# A nanobody for *Latimeria* caspase 1: fitting loops to a mixed helical surface

The surface considered here poses an awkward chemical problem. Helices present leucine, valine and phenylalanine side chains, but arginines, lysines, glutamates and aspartates stand close among them, and a glycine-containing loop and the chain's flexible end lie alongside. A binder has to cover the greasy patches without stranding its own charges on them, and must satisfy polar groups at the edges.

The target is caspase 1 from *Latimeria*, the coelacanth; the stretch used may be a single domain of it. Caspase 1 is best known as a protease of inflammation.

Target sequence: MLDFLMDQEVLNEGEYEELKEASSSKREKALQFVDTVRKKGPKASEKFVQSILKEDPNLAQELGLDS

The binder is a nanobody, a single antibody domain that usually grips its target through three loops, CDR1, CDR2 and CDR3. Residues are numbered sequentially along each chain, not by an antibody scheme.

Starting nanobody: QVQLVESGGGLVQPGGSLRLSCAASGSISIVINTGWYRQAPGKQRELVAHIILGHVIRYADSVKGRFTISRDNAKNTVYLQMNSLKPEDTAVYYCNERTLNTDPSSPDYGKIYESWGQGTQVTVSS

Every structure and every ranking described below was computed from models of the two proteins together; nothing was measured. The starting nanobody had no dependable placement on the target, so its residues could not be assigned contacts. It served as the first baseline, and each mutant was compared with the best design up to that point.

## L53D + H55V + R98T

Leu53 and His55 sit in CDR2 and Arg98 at the start of CDR3. None had a contact in the baseline that could be trusted. The edits put an acid in place of a greasy leucine, a small greasy valine in place of histidine, and a neutral threonine in place of arginine.

This mutant ranked lower, and the baseline was kept. Its own placement was no clearer, so contacts cannot explain the result. One possible factor is the aspartate, whose charge is costly to bury beside greasy side chains.

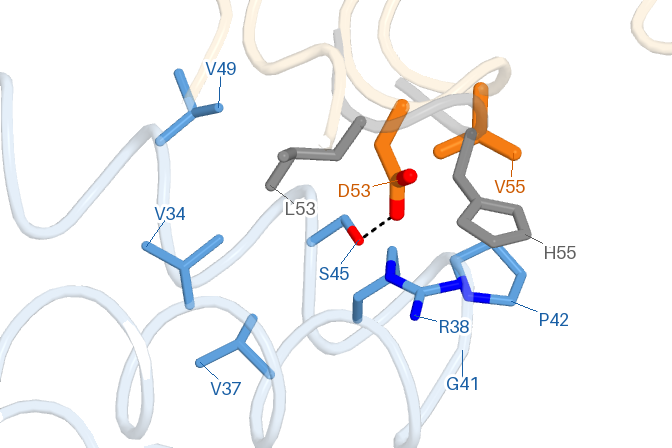
L53D and H55V near target residues Val34, Arg38, Pro42 and Val49, with the old side chain in gray, the new one in orange and the target's residues in blue. Dashes in these pictures mark polar contacts in a single prediction; the discussion ignores those that don't recur across predictions.

## L53D + R98T

This mutant kept two of the same edits but left His55 alone. Again Leu53 in CDR2 became aspartate and Arg98 in CDR3 became threonine, both starting without a reliable contact.

The pair was predicted to weaken binding, and the baseline stood. H55V was therefore not needed for a drop in rank, though the separate shares of L53D and R98T remain unknown. Neither new residue could be placed with confidence. Losing a greasy side chain at 53 and a positive charge at 98 are both plausible causes.

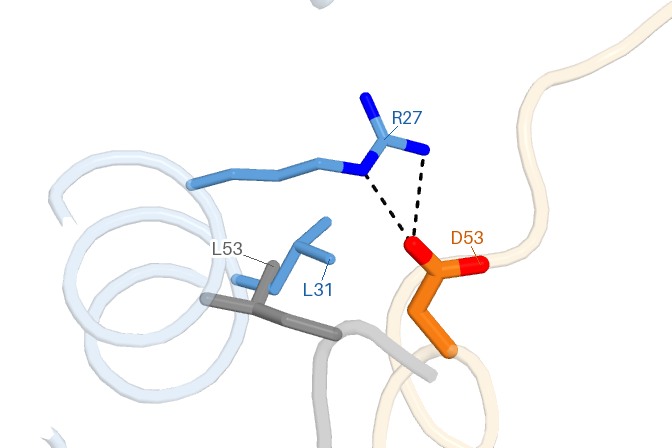
L53D beside target residues Arg27 and Leu31, with the old binder laid onto the new pose.

## L100A + G110A

Both positions lie in CDR3. Leu100 was trimmed to alanine, and Gly110 gained a methyl group by the same substitution. The baseline model offered no trustworthy contact for either.

The mutant ranked about level with the baseline, which was not replaced. With no clear pose before or after, the model gives no structural reason. The result suggests only that these two small changes were tolerated together, or that their effects cancelled.

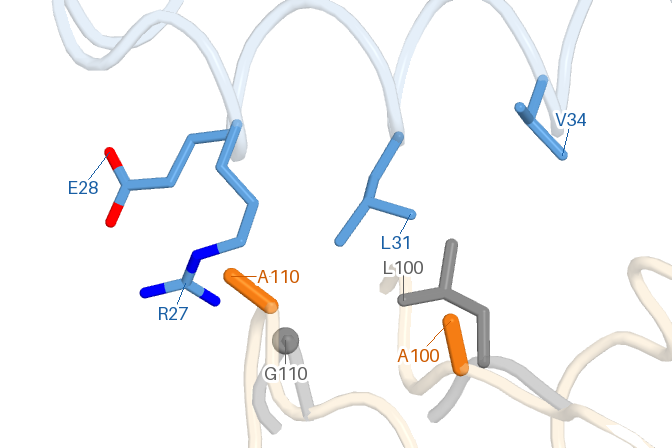
L100A and G110A near target residues Arg27, Glu28, Leu31 and Val34.

## I30H + R98V + I112Y

Here a greasy CDR1 residue, Ile30, became histidine, while in CDR3 Arg98 became valine and Ile112 became the larger, aromatic tyrosine. What the three original residues touched was still undefined.

Binding was predicted to weaken, so none of these edits was carried forward. The new side chains had no settled partners either. The trio exchanged greasy for polar at one end and charged for greasy at the other, and the model does not show which change mattered.

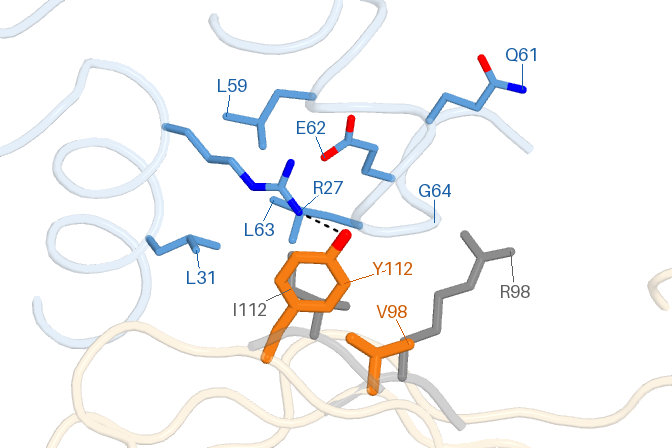
R98V and I112Y near target residues Leu31, Glu62, Leu63 and Gly64.

## I30P + H55K + V56K

Ile30 in CDR1 was replaced by proline, which restricts the backbone, and the neighbouring CDR2 residues His55 and Val56 both became lysine. Their earlier contacts were unresolved.

This mutant ranked below the baseline, which remained in place. The lysines found no dependable partners. Two added positive charges may have been unwelcome near a surface that has arginines and lysines of its own, but the proline could equally be to blame.

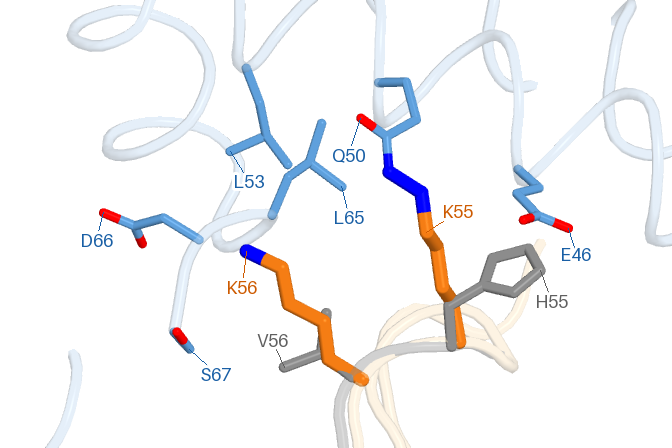
H55K and V56K near target residues Glu46, Leu53, Leu65 and Asp66, with the old binder laid onto the new pose.

## L53Y + V56P + L100F

Two CDR2 residues changed, Leu53 to tyrosine and Val56 to proline, and in CDR3 Leu100 became phenylalanine. Nothing certain was known of what they touched beforehand.

The mutant was predicted to bind less well than the baseline and was set aside. No defined interface emerged, so the contacts are silent on the cause. Two of the edits add aromatic bulk, and bulk helps only where there is room for it.

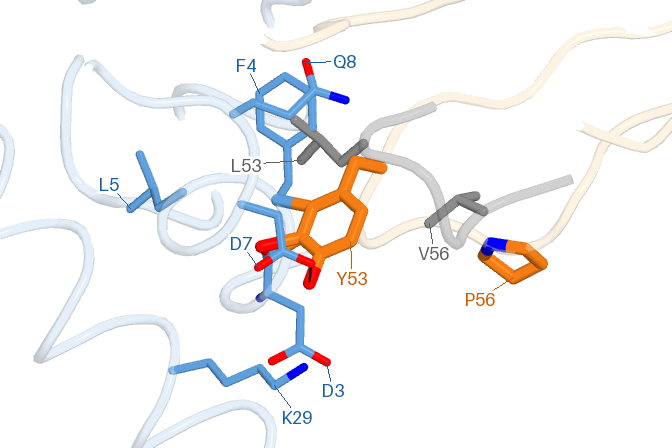
L53Y and V56P near target residues Phe4, Leu5, Asp7 and Lys29, with the old binder laid onto the new pose.

## I30F + I52V + V56D

Ile30 in CDR1 became the bulkier phenylalanine. In CDR2, Ile52 was shortened to valine and Val56 was exchanged for a negatively charged aspartate. All three began without a clear target contact.

Ranking fell again, leaving the baseline unchanged. The model still did not settle on an interface. The aspartate is the most drastic chemical change of the three, so it is a reasonable suspect, but no mutant tested it alone.

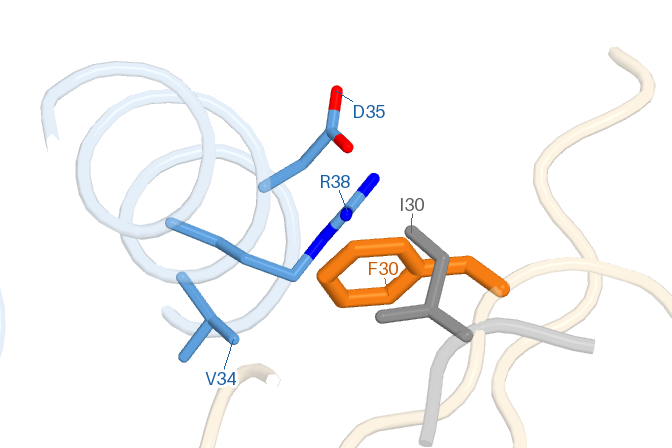
I30F near target residues Val34, Asp35 and Arg38.

## I30V + L53E + R98A

Ile30 in CDR1 lost one carbon to become valine, Leu53 in CDR2 became glutamate, and Arg98 in CDR3 was cut back to alanine. As before, the original contacts were undefined.

The computed ranking was lower, and the edits were dropped. The new residues were no better placed. Glutamate at 53, like aspartate before it, swaps a greasy side chain for an acid, which may have contributed; losing the arginine at 98 may have too.

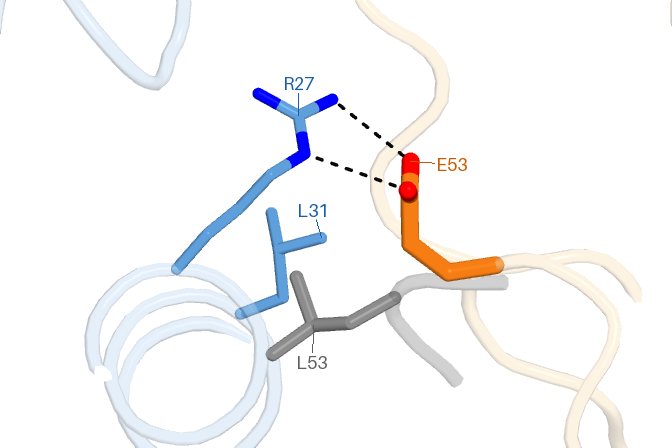
L53E beside target residues Arg27 and Leu31, with the old binder laid onto the new pose.

## I30L + N33W + L100S

In CDR1, Ile30 became its isomer leucine, and the polar Asn33 became the large aromatic tryptophan. In CDR3, Leu100 became the small, polar serine. None of the old residues had an assignable contact.

This mutant ranked higher and became the new baseline, carrying all three edits. The modelled complex now had a defined interface. Leu30 lay against Asp35, Trp33 against Leu65, Asp66 and Ser67, and Ser100 against Leu31. The broad aromatic surface of Trp33 probably helped to cover the target's end, though its share cannot be separated from the other two.

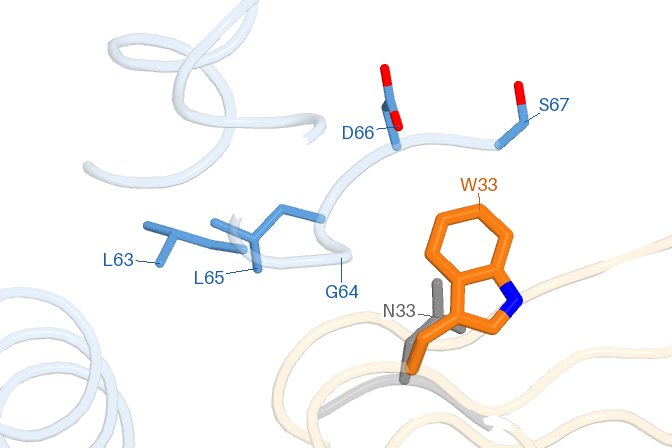
N33W near target residues Leu63, Gly64, Leu65, Asp66 and Ser67.

## I28S + L30I + I32L

All three edits fell in CDR1. In the new baseline Ile28 had no lasting contact with the target, Leu30 lay against Asp35, and Ile32 rested on Gly64 and Leu65. They became serine, isoleucine and leucine.

The mutant was predicted to weaken binding, and the baseline was retained. Ser28 still touched nothing steadily, Ile30 shifted to Arg38, and Leu32 made only light contact with Leu31, Val34, Leu63 and Leu65. Elsewhere, Leu53 gained Ser45 but lost Arg38, Val56 lost Val49, and the hydrogen bond from the backbone of Thr102 to Gln32 disappeared. The reshaped greasy side chains probably fitted less snugly as a set, but no single edit can be held responsible.

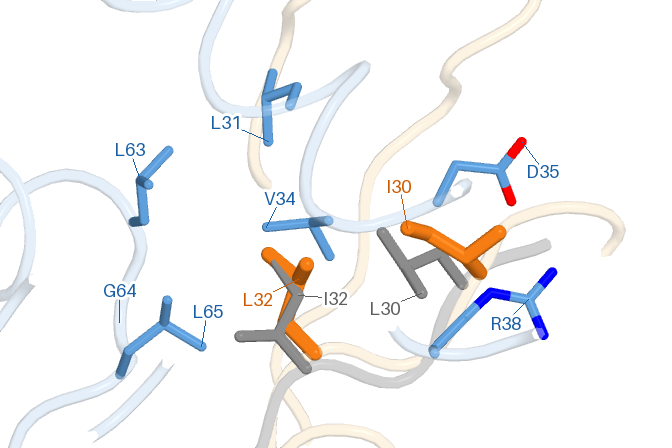
L30I and I32L near target residues Leu31, Asp35, Arg38, Gly64 and Leu65.

## H55W + I112D

His55 in CDR2 made a side-chain hydrogen bond to the backbone of Arg38 and lay against Gly41, Pro42 and Ser45. Ile112 in CDR3 covered Leu31 and Leu63. The edits brought in a bulky tryptophan and a charged aspartate.

The mutant ranked far lower, so the baseline held. Its interface could no longer be placed with confidence. An acid facing two leucines is a likely cost, and the tryptophan may have added to it.

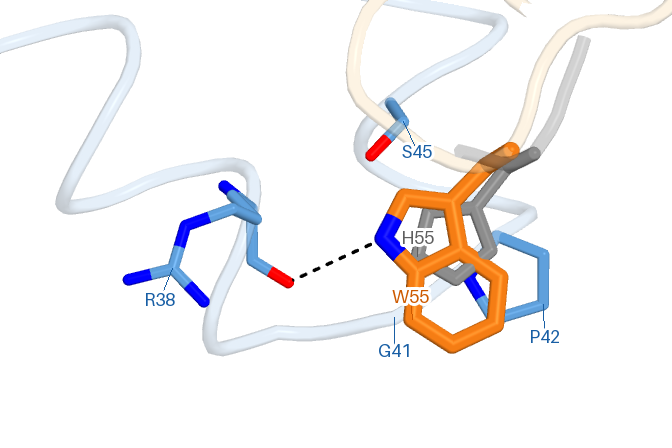
H55W near target residues Arg38, Gly41, Pro42 and Ser45.

## L30F + I112T

Leu30 in CDR1, which lay against Asp35, became phenylalanine. Ile112 in CDR3, sitting on Leu31 and Leu63, became threonine, which is smaller and more polar.

A large drop in predicted binding followed, and neither edit was kept. The defined pose was lost, leaving no new contacts to read. Threonine offers the two leucines less greasy surface, which may be part of the reason, alongside the extra bulk at 30.

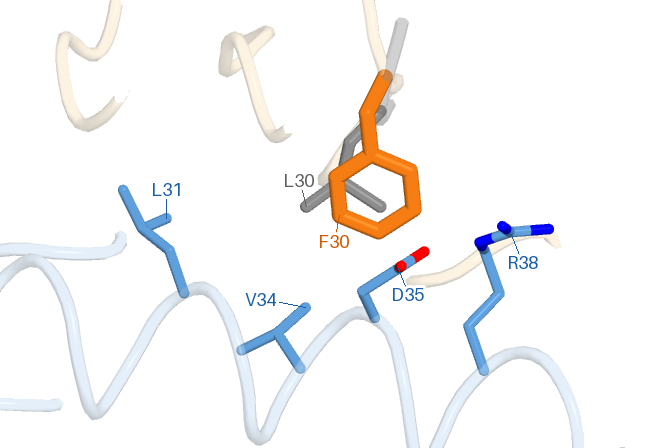
L30F near target residues Leu31, Val34, Asp35 and Arg38.

## W33M + H55Y

Trp33 in CDR1 covered Leu65, Asp66 and Ser67, while His55 in CDR2 bonded to the backbone of Arg38 and nestled against Gly41, Pro42 and Ser45. They were replaced by methionine, which is greasy but not aromatic, and by tyrosine, which is larger than histidine.

Predicted binding weakened greatly, and the baseline continued unaltered. The model again lost its grip on where the binder sat. Methionine lacks the broad ring surface of tryptophan, a plausible loss, but the change at 55 came with it.

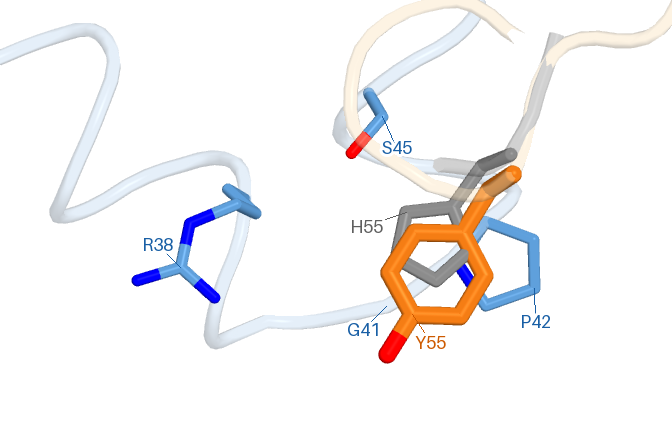
H55Y near target residues Arg38, Gly41, Pro42 and Ser45.

## H55I + P104Y + I112M

His55 in CDR2 held the backbone of Arg38 by a hydrogen bond and lay on Gly41, Pro42 and Ser45. In CDR3, Pro104 only grazed Gln32, and Ile112 sat against Leu31 and Leu63. They became isoleucine, tyrosine and methionine.

This mutant ranked far below the baseline, which was kept. No trustworthy contacts survived. Isoleucine's side chain cannot form a hydrogen bond, so the link to Arg38 could not have been preserved in that form; how much the other two edits mattered is unclear.

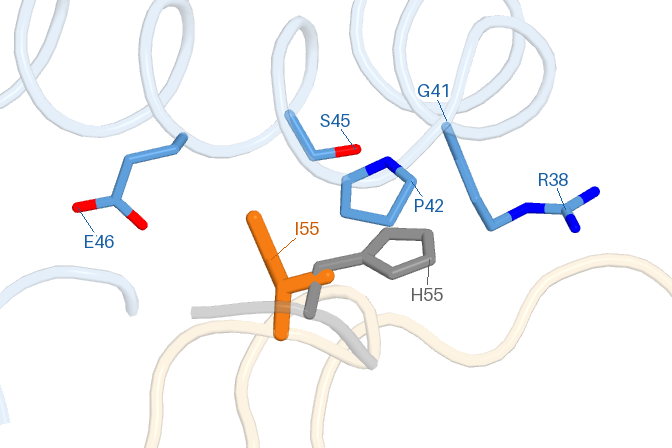
H55I near target residues Arg38, Gly41, Pro42, Ser45 and Glu46.

## R98I + S100T + Y109R

This set lay wholly in CDR3. The side chain of Arg98 hydrogen-bonded to the backbone of Gly64 and Asp66 and also lay against Gly64. Ser100 touched Leu31, and Tyr109 contacted Glu28 while hydrogen-bonding to Gln32. The replacements were isoleucine, threonine and arginine.

Binding was predicted to weaken by a large margin, and all three edits were discarded. The interface became undefined. Isoleucine cannot replace the side-chain hydrogen bonds of Arg98, which is a likely part of the loss.

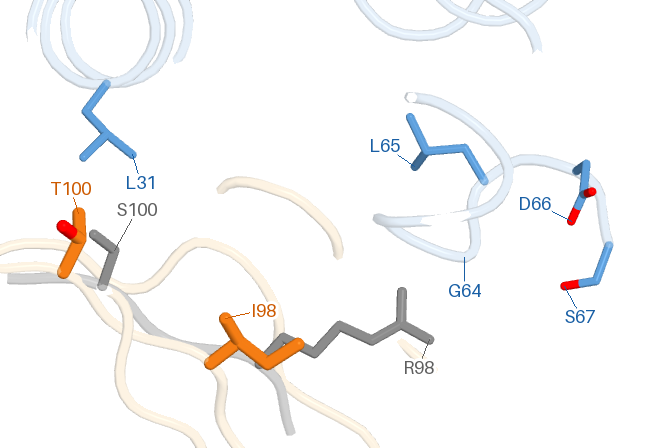
R98I and S100T near target residues Leu31, Gly64, Leu65 and Asp66.

## L30I + L53I + V56R

Leu30 in CDR1 lay against Asp35. In CDR2, Leu53 reached Val34, Arg38, Phe48 and Leu65, and Val56 sat among Ser45, Glu46 and Val49. Both leucines became isoleucine, and the valine became arginine.

The mutant fell far down the ranking, and the baseline was not displaced. Its contacts could not be resolved. Arginine would bring a charge up against Val49, a probable cost, although nearby Glu46 might have offset some of it.

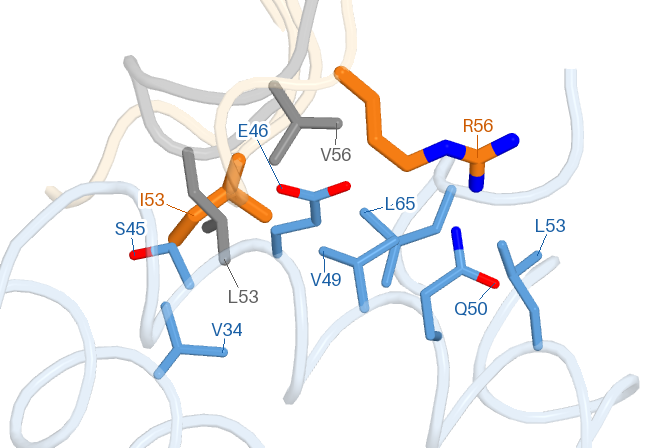
L53I and V56R near target residues Val34, Ser45, Glu46, Val49 and Leu65.

## I28S + D108Y + I112V

Ile28 in CDR1 and Asp108 in CDR3 had no steady contact with the target, whereas Ile112 in CDR3 covered Leu31 and Leu63. They became serine, tyrosine and valine.

The mutant was predicted to strengthen binding and became the baseline, with all three edits carried forward. Val112 kept both leucines, while Ser28 and Tyr108 still touched nothing steadily. Leu53 gained Ser45 and Thr102 gained contact with Gln32, although Tyr109 gave up its hydrogen bond to Gln32. Valine is smaller than isoleucine but just as greasy, which fits the contacts it kept; the contacts do not show what the other two edits contributed.

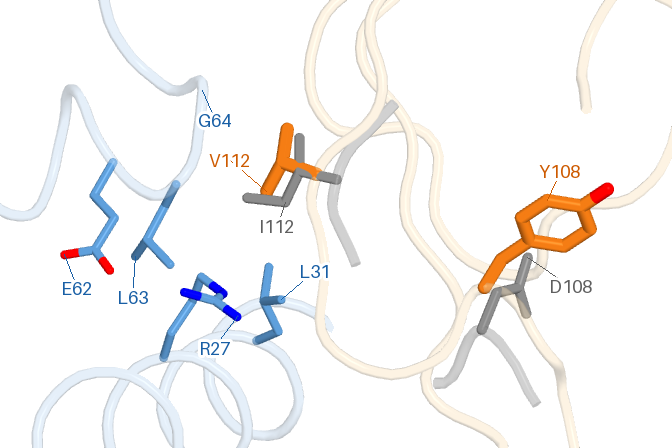
D108Y and I112V near target residues Arg27, Leu31, Glu62 and Leu63.

## I32L + H50N

Ile32 in CDR1 rested on Gly64 and Leu65. His50, at the start of CDR2, had no steady target contact. They became leucine and asparagine.

Ranking rose, and this mutant took over as the baseline with both edits. Leu32 now lay against Leu31 and Leu65, and Asn50 lightly touched Ser67. Trp33 gained a side-chain hydrogen bond to the backbone of Asp66, and Leu53 added Val49. A greasy residue at 32 meeting two leucines is a sensible match, but the gain belongs to the pair.

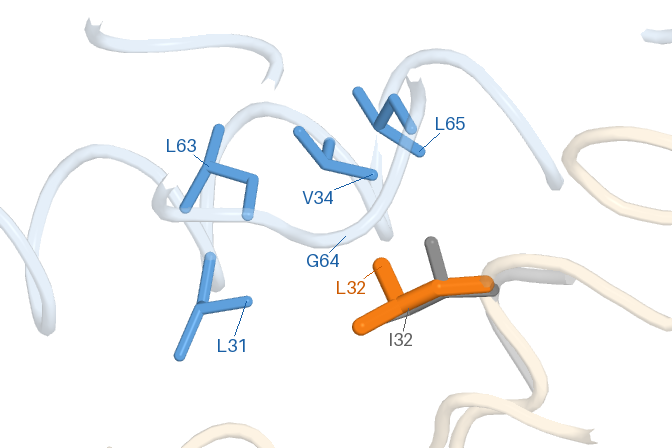
I32L near target residues Leu31, Val34, Leu63, Gly64 and Leu65.

## W33A + T102F + Y109I

Trp33 in CDR1 covered Leu65 and hydrogen-bonded to the backbone of Asp66. In CDR3, Thr102 hydrogen-bonded to Gln32 through its backbone and to Asp35, and lay against both; Tyr109 lay against Glu28. The edits were to alanine, phenylalanine and isoleucine.

The mutant ranked far lower, and the baseline was left as it stood. No confident interface remained. Alanine removes nearly all of the tryptophan's surface as well as its side-chain hydrogen bond, a likely contributor among three substantial changes.

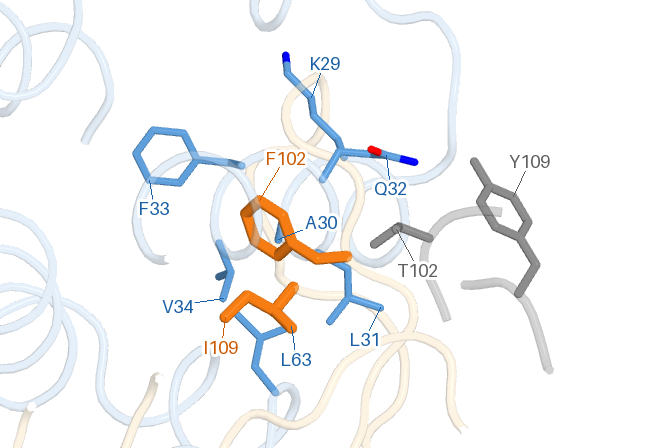
T102F and Y109I near target residues Leu31, Gln32, Phe33 and Val34, with the mutant laid onto the earlier design's pose.

## The final design

The best design was the mutant that introduced I32L + H50N. Relative to the start it carries I28S + I30L + I32L + N33W + H50N + L100S + D108Y + I112V, and it ranks far higher, with a confidently modelled interface.

Final nanobody: QVQLVESGGGLVQPGGSLRLSCAASGSSSLVLWTGWYRQAPGKQRELVANIILGHVIRYADSVKGRFTISRDNAKNTVYLQMNSLKPEDTAVYYCNERTSNTDPSSPYYGKVYESWGQGTQVTVSS

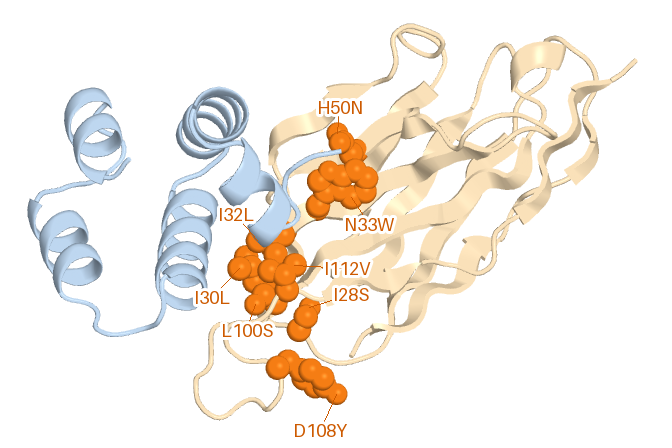
The whole final complex, with the target in pale blue, the binder in pale orange and the side chains that differ from the start as orange spheres.

## What this target wants from a binder

The predictions favor a greasy centre with hydrogen bonds around it. In CDR2, Leu53 is the hub, meeting Val34, Arg38, Phe48, Val49 and Leu65 of the target. Ile52 and Val56 support it. Every mutant that changed 53 or 56 ranked lower, whether the newcomer was charged, aromatic or proline, or isoleucine at 53. Other edits were always present, so the case for keeping Leu53 and Val56 is consistent, not proven.

In CDR1, position 33 favors a tryptophan over Leu65 and Asp66; methionine and alanine both appeared in mutants that ranked far lower. Leucine suits 30 and 32 in the final setting, but I32L appeared in both a weaker and a stronger mutant, so its value depends on its surroundings.

In CDR3, position 112 needs a compact greasy residue against Leu31 and Leu63. Valine and isoleucine served, while mutants with aspartate, threonine, methionine or tyrosine there fell. Serine at 100 fits beside Leu31.

The polar edge calls for side chains that can hydrogen-bond. Arg98 reaches the backbone of Gly64 and Asp66, and His55 that of Arg38; no mutant that replaced either ranked higher. Thr102 joins Gln32 and Asp35, and Tyr109 lies by Glu28, though each was changed only alongside other edits.

The predictions therefore advise against placing charge at 53, 56 or 112, adding bulk at 30 or 55, or trading away Arg98. Positions with little target contact, such as 28, 50 and 108, appear more open to change.